A nanobody against phosphopantetheine adenylyltransferase

How does a protein loop grip a strand surrounded by charged side chains? Backbone hydrogen bonds demand precise geometry, while lysine and arginine are flexible and already well served by water. That is the problem at this site on phosphopantetheine adenylyltransferase from a Thermoprotei archaeon.

The target sequence is: MFKKVCLGGTFSIFHKGHKKLLLKASQLSRRLIVGVTSDEYAKSLRKCHPVEAFEKRVEKIKKFLETLQVSFKIVKLHDPYGPAVYDEELEAIVVSSETLPTALKINQVRRKKGLRPLTIYVVEWVLAENGLRYSSTAIWRGLVATS

The starting nanobody is: EVQLVESGGGLVQPGGSLRLSCAASGRTFSISEMAWFRQAPGQEREFVAGINLRSGSTLYADSVRGRFTNSRDNSKNTLYLQMNSLRAEDTAVYYCAAIVGIIGGGYEDEDFFDYWGQGTLVTVSS

Folding the sequences together gives this model.
């Protein structure tokens, strides 16, 4: 098991793909750092769906994480990196294909600071019965259900 | 920003009592948990006692359970540690620490604490 594992995202609209990421992280470590974008930073990302208020997003994440038998800290992100670029005890990061480029950039910054690169775990898409992947945009457009 | 200042340390005989205070200032409304840690010379810092500021729930290290009590005043800006039945093994620098934000589990894990005081020395000696 890794000493400490991180992942990050907007987590709105919260869906099975997000749950798979959090579950994978909980299988890699008992200590998780979960970065959640601030309302302001999330707006700057120009998402193709509405984004719930930070507090509501965090409450959904917290409720799910409490079922996973892990210790966790939820950190507000004002940038794509958060503690991932300075926390020496982090050993791995869990990403989707969409967030993989951010993890690669994080490792570039960590290297410049003399920190060990994070081991990157890429989690595969979760597909709905209609063959579409779960995503916040697909849910917003009514193409897949939230559950 | 949060600032934490400990006070109340000193020299006490075995079996004696002390009361430590931790005054919090700055953006104290954001604090979700406060705790005491201690570090004896040449040893790793260890958890002593914690309190969740929203629920009032407390947690104690086994070595101090029944002897130490966390409490806070009505203002919620000051944390107290009542230390009774002190032993030579309780000699250490005592640190106040605070968590800002949301956690689940890890209440004893110093890595999760964002702000730390400078410490107050407690010496238990005859």
């Amino acid at each position: 098991m890794f000493k400490k594992v991180c992942l990050g995202g907007t987590f709105s609209i919260f869906h099975k793909g997000h749950k798979k990421l959090l579950l994978k992280a909980s299988q890699l470590s008992r200590r998780l750092i979960v970065g959640v974008t601030s309302d302001e930073y999330a707006k700057s990302l120009r998402k193709c769906h509405p984004v719930e208020a930070f507090e509501k997003r965090v409450e959904k994440i917290k409720k799910f994480l409490e079922t996973l038998q892990v210790s966790f800290k939820i950190v507000k992100l004002h940038d794509p990196y958060g503690p991932a670029v300075y926390d020496e005890e982090l050993e791995a990061i869990v990403v989707s294909s969409e967030t993989l480029p951010t993890a690669l950039k994080i490792n570039q910054v960590r290297r410049k600071k003399g920190l060990r690169p994070l081991t990157i775990y890429v989690v595969e898409w979760v597909l709905a019965e209609n063959g579409l992947r779960y995503s916040s945009t697909a849910i917003w457009r009514g193409l897949v259900a939230t559950s | 920003e949060v600032q934490l200042v400990e006070s109340g340390g000193g020299l006490v005989q075995p079996g004696g009592s002390l009361r430590l205070s931790c005054a919090a200032s700055g953006r104290t409304f954001s604090i979700s948990e406060m705790a005491w840690f201690r570090q004896a010379p040449g040893q790793e810092r260890e958890f002593v006692a914690g309190i969740n500021l929203r629920s009032g729930s407390t947690l104690y290290a086994d070595s101090v359970r029944g002897r130490f009590t966390n409490s806070r005043d009505n203002s919620k800006n000051t944390l107290y540690l009542q230390m009774n039945s002190l032993r030579a093994e309780d000699t250490a620098v005592y640190y106040c620490a605070a968590i800002v934000g949301i956690i689940g589990g890890g209440y004893e894990d110093e890595d999760f604490f964002d702000y730390w005081g400078q410490g107050t020395l407690v010496t238990v000696s005859s």

Numbering runs sequentially along each chain and follows no antibody scheme. Nothing here comes from a binding experiment; every structure and outcome is computed.

The nanobody binds through its CDR3 loop. Its I102 and G104 pair backbone to backbone with target I74 and F72, and its F112 rests against the same strand. Binder D109 and D111 form salt bridges with target R31, as does binder D114 with target K73. Each step modifies the baseline, meaning the best design so far.

We begin with D109->N, at an aspartate paired with target R31. Predicted affinity decreases, and no reliable binding pose emerges. Asparagine is similar in size but neutral, so the charge probably matters. D109 stays.

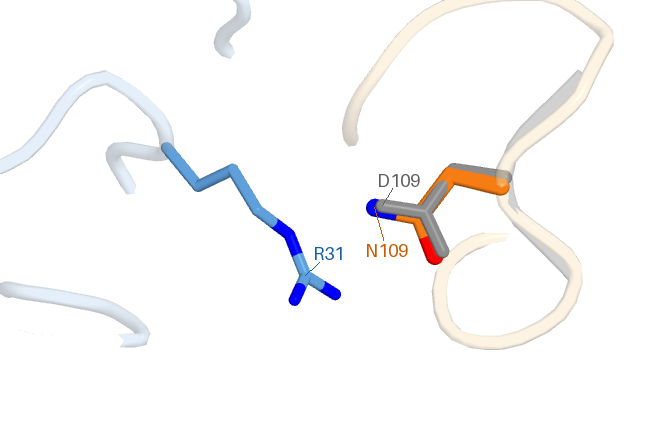
D109->N is laid onto the baseline pose, with the old side chain gray, the new one orange and target R31 blue. Each close-up shows one of several predicted models, with close polar atoms joined by dashes; only those that persist from model to model count as bonds in the text.

Next, I103->V shortens a side chain lying against target K73. Predicted affinity decreases, so we keep isoleucine. The pose becomes uncertain; perhaps the missing carbon helps this loop sit against the lysine.

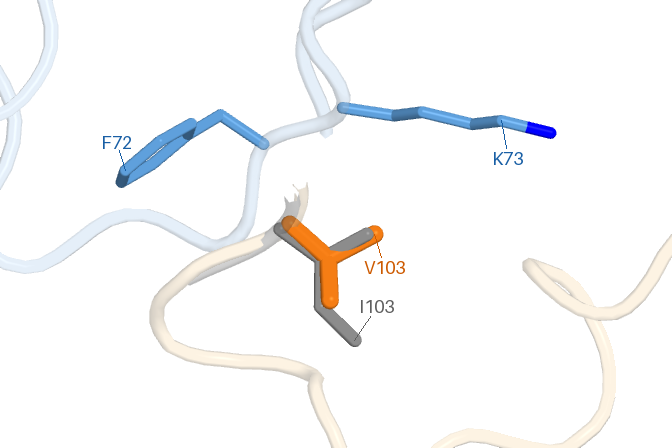
I103->V is shown with target F72 and K73.

D109->E returns to the salt bridge with target R31. The result is a decrease in predicted affinity, with no dependable pose, and the baseline stands. Glutamate keeps the charge but reaches farther, suggesting that placement matters too.

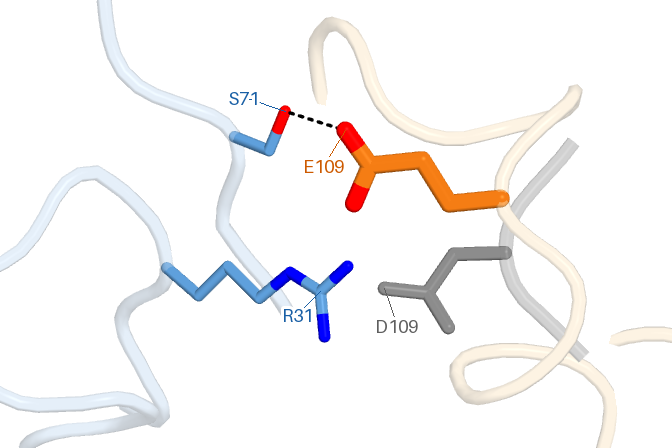
D109->E is shown with target R31 and S71.

Now we combine I102->M and G105->L. Besides its backbone pairing, the isoleucine touches target helix residues V58 and K62, while the glycine grazes target S71. Predicted affinity decreases sharply, and both are discarded. The nanobody cannot be placed reliably. Either methionine's flexibility or leucine's bulk could be responsible.

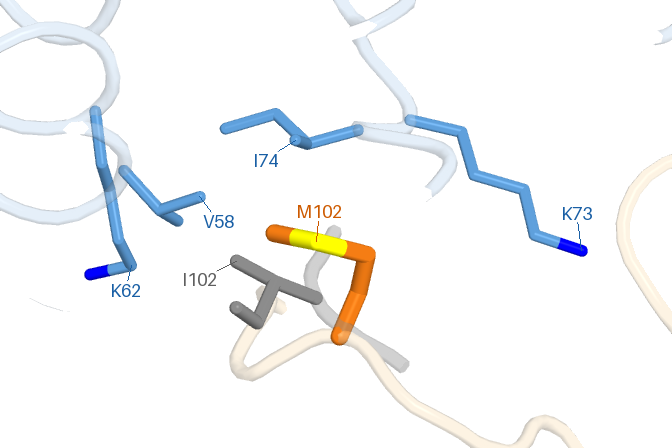
I102->M is overlaid on the baseline pose beside target V58, K62, K73 and I74.

G106->P and D109->L change a glycine whose backbone bonds to target S71 and the aspartate facing target R31. We see a large decrease in predicted affinity and keep neither. No clear pose remains. Proline restricts the backbone and leucine removes a charge, but their effects cannot be separated.

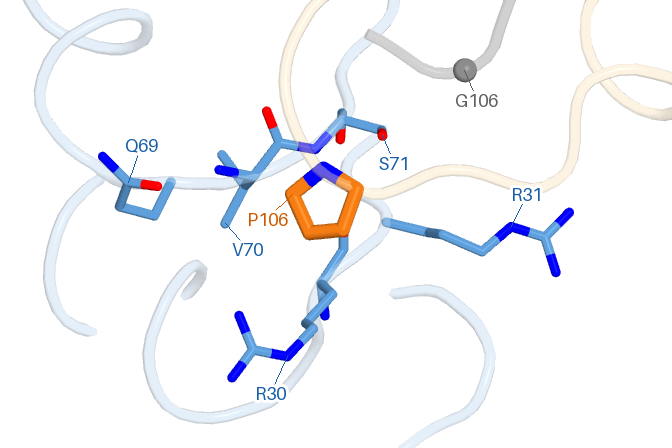
G106->P is overlaid on the baseline pose near target R31, V70 and S71.

The next step pairs S32->T with D111->S. Binder S32, in CDR1, has no lasting target contact; D111 pairs with target R31 but also lies near the negative target E89. Predicted affinity increases, and both enter the baseline. T32 remains out of contact, the S111 backbone bonds to target K4, and binder F112 now leans on target R31. Relief of charge repulsion is plausible, though this step alone cannot assign credit.

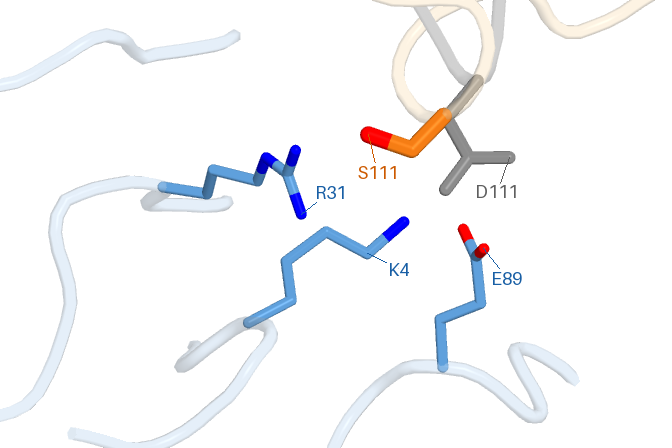
D111->S is shown with target K4, R31 and E89.

G101->Y and I103->V alter light contacts, the glycine's with target I74 and the isoleucine's with target F72 and K73. Predicted affinity decreases greatly, and the pair is dropped. With no trustworthy pose, we can only suspect crowding by tyrosine, a cost from valine, or both.

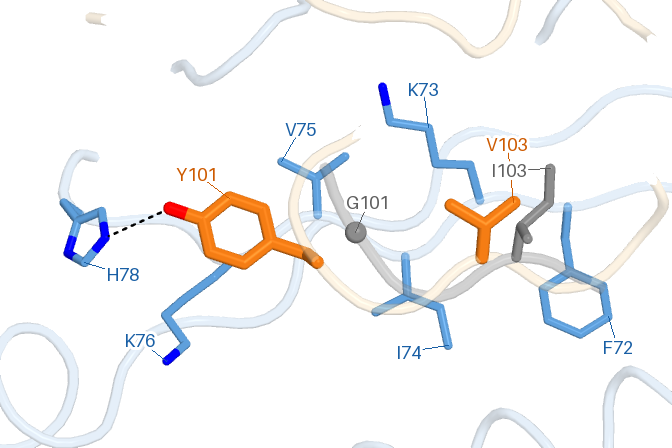
G101->Y and I103->V are shown along target F72 through K76.

I99->D puts a carboxylate where isoleucine brushes target K73. Predicted affinity decreases steeply, so I99 stays. One might expect a new salt bridge, but no settled pose appears. The hydrophobic side chain may instead be needed to support the loop.

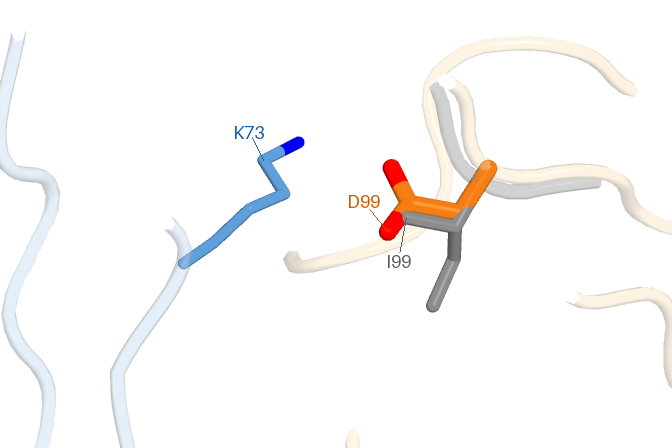
I99->D is overlaid on the baseline pose beside target K73.

G104->A adds a methyl group to the residue paired with the backbone of target F72. The decrease in predicted affinity is large, and we retain glycine. The pose is unresolved, possibly because alanine lacks room or disfavors the required backbone angles.

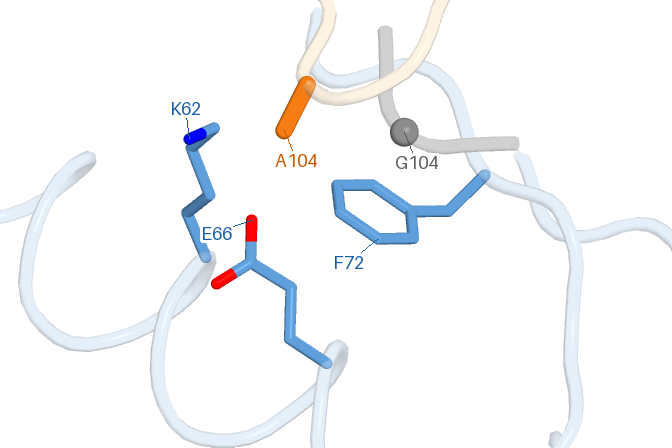
G104->A is overlaid on the baseline pose with target K62, E66 and F72.

D114->L replaces the salt bridge partner of target K73. Predicted affinity decreases markedly, leaving the baseline unchanged. There is no convincing pose, consistent with this charge pair helping to anchor the loop.

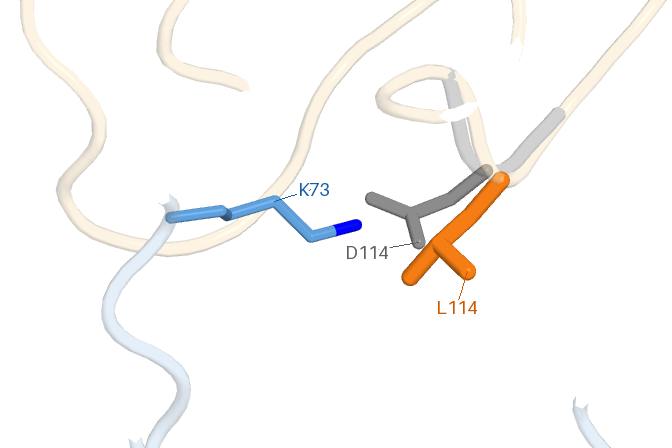
D114->L is overlaid on the baseline pose next to target K73.

With S111->D, we restore aspartate where the serine backbone bonds to target K4, leaving binder T32 in place. Predicted affinity decreases strongly, so serine stays. The salt bridge to target R31 returns, but so does the like charge beside target E89, and binder F112 loses its contact with R31. This isolates position 111 as important to the earlier gain: a salt bridge can apparently cost more than it supplies.

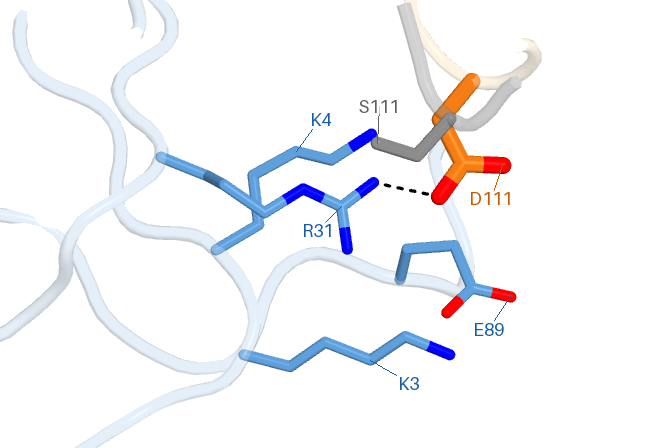
S111->D is shown with target K3, K4, R31 and E89.

Now I103->V comes with E108->D. The isoleucine lightly touches target F72 and K73, and the glutamate has no stable target partner. Predicted affinity increases, and we carry both forward. V103 settles against target K73, while D108 stays out of contact. Valine alone was unfavorable in the starting design, so its effect may depend on the surrounding loop, or D108 may supply the gain.

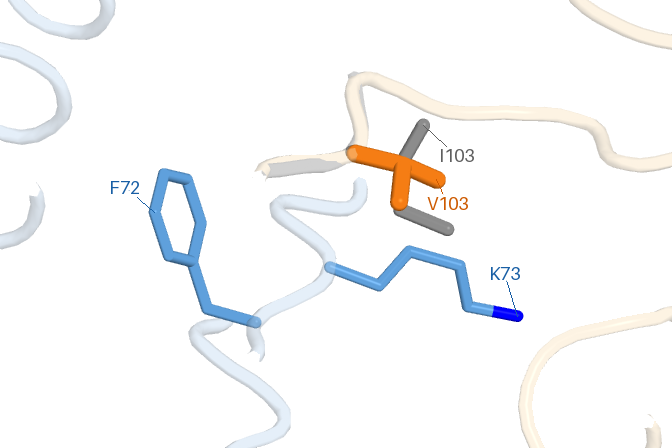
I103->V is shown beside target F72 and K73.

S111->N enlarges the residue whose backbone meets target K4. Here predicted affinity decreases, and we keep serine. Asparagine preserves that bond and adds contact with target R31, so the contacts do not explain the loss. Since aspartate also fares worse, small size may matter.

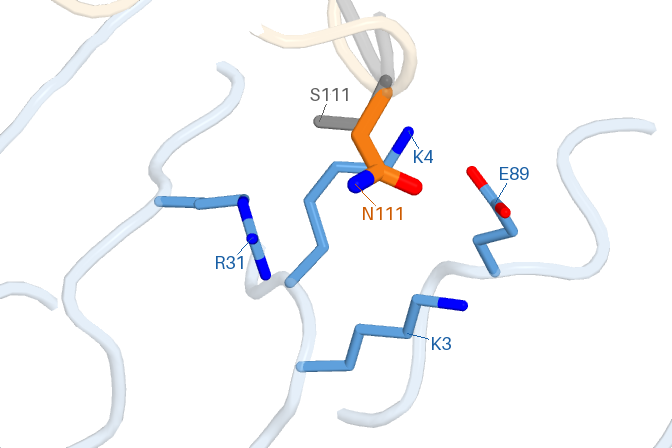
S111->N is shown with target K3, K4, R31 and E89.

Y107->E exchanges a tyrosine with no persistent target contact for an acid. Predicted affinity increases, giving a new baseline. E107 finds no steady partner either, but the backbone bond to target S71 shifts from binder G106 to G105. The loop may sit differently, or benefit from longer-range attraction to this basic surface.

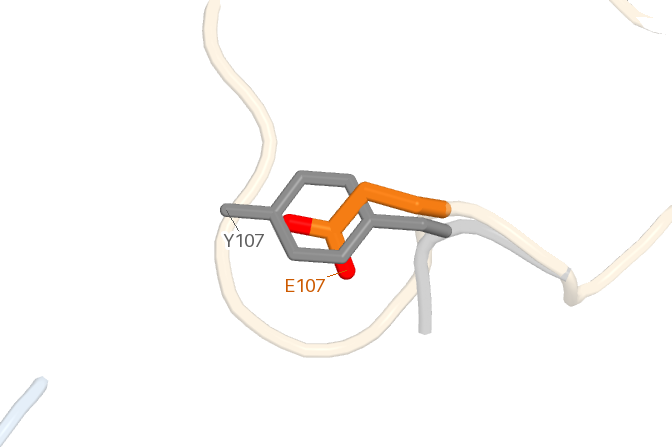
Y107->E is shown with no target residue near enough to draw.

G101->L places a branched side chain where glycine skims target I74. Predicted affinity decreases substantially, no credible pose is found, and glycine stays. Together with the tyrosine variant, this suggests little tolerance for bulk here.

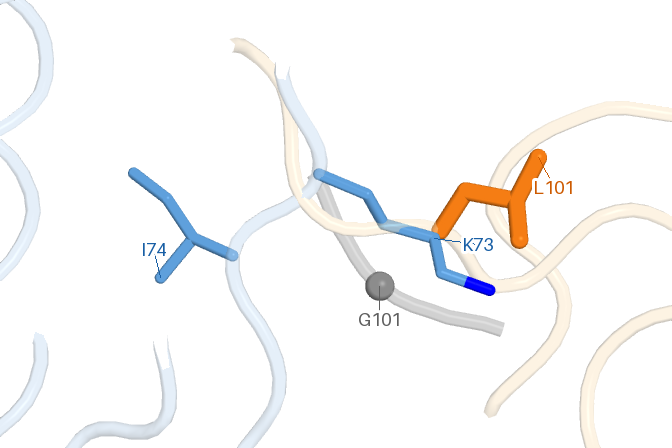
G101->L is overlaid on the baseline pose with target K73 and I74.

E33->N neutralizes a CDR1 residue that makes no sustained target contact. Predicted affinity increases, and the substitution is kept. N33 also stays out of contact, and binder V103 loses its packing against target K73. These contacts do not account for the gain, which may be indirect.

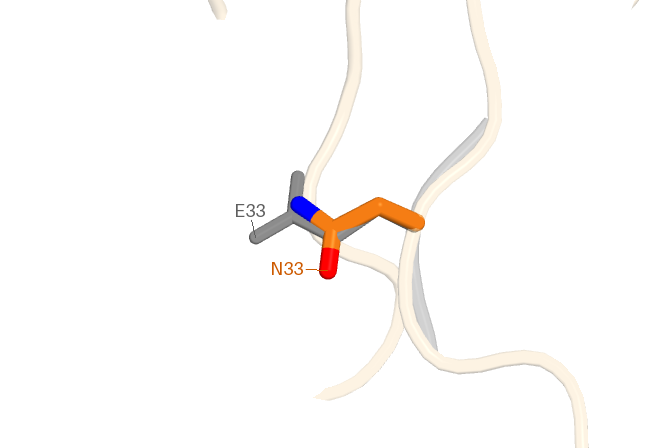
E33->N is shown without target residues, as none lies close enough.

The best design therefore carries S32->T, E33->N, I103->V, Y107->E, E108->D and D111->S. Its predicted affinity is far above the start, and its interface is modelled with confidence.

Its sequence is: EVQLVESGGGLVQPGGSLRLSCAASGRTFSITNMAWFRQAPGQEREFVAGINLRSGSTLYADSVRGRFTNSRDNSKNTLYLQMNSLRAEDTAVYYCAAIVGIVGGGEDDESFFDYWGQGTLVTVSS

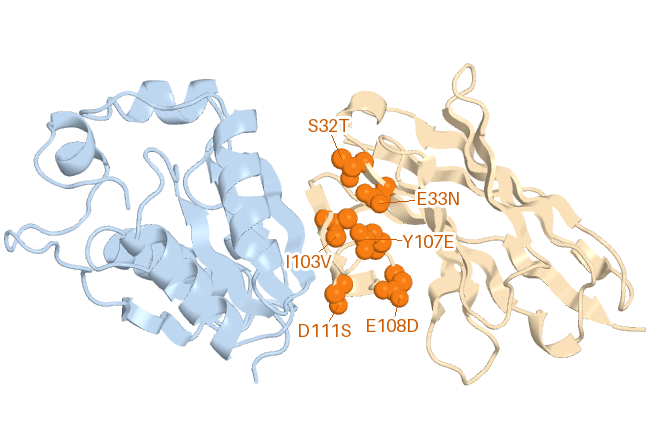
The final complex shows the target in pale blue, the binder in pale orange and the changed side chains as orange spheres.

So what does this target want? The predictions favor a loop that follows its strand, with binder I102, G104 and G105 bonding through their backbones to target I74, F72 and S71. They favor aspartate at binder positions 109 and 114, facing target R31 and K73. The aromatic binder F112, never varied here, spreads over target R31, I33 and S71 through K73. At binder position 111 they favor small, neutral serine, which in the final model hydrogen bonds to target K4 and E89.

On the binder, the predictions argue against an acid beside target E89, a longer or neutral residue at 109, leucine at 114, aspartate in place of hydrophobic I99, and added bulk at G101 or G104. They also favor glutamate at 107 and asparagine at 33, a reminder that useful substitutions can lie outside the direct contacts.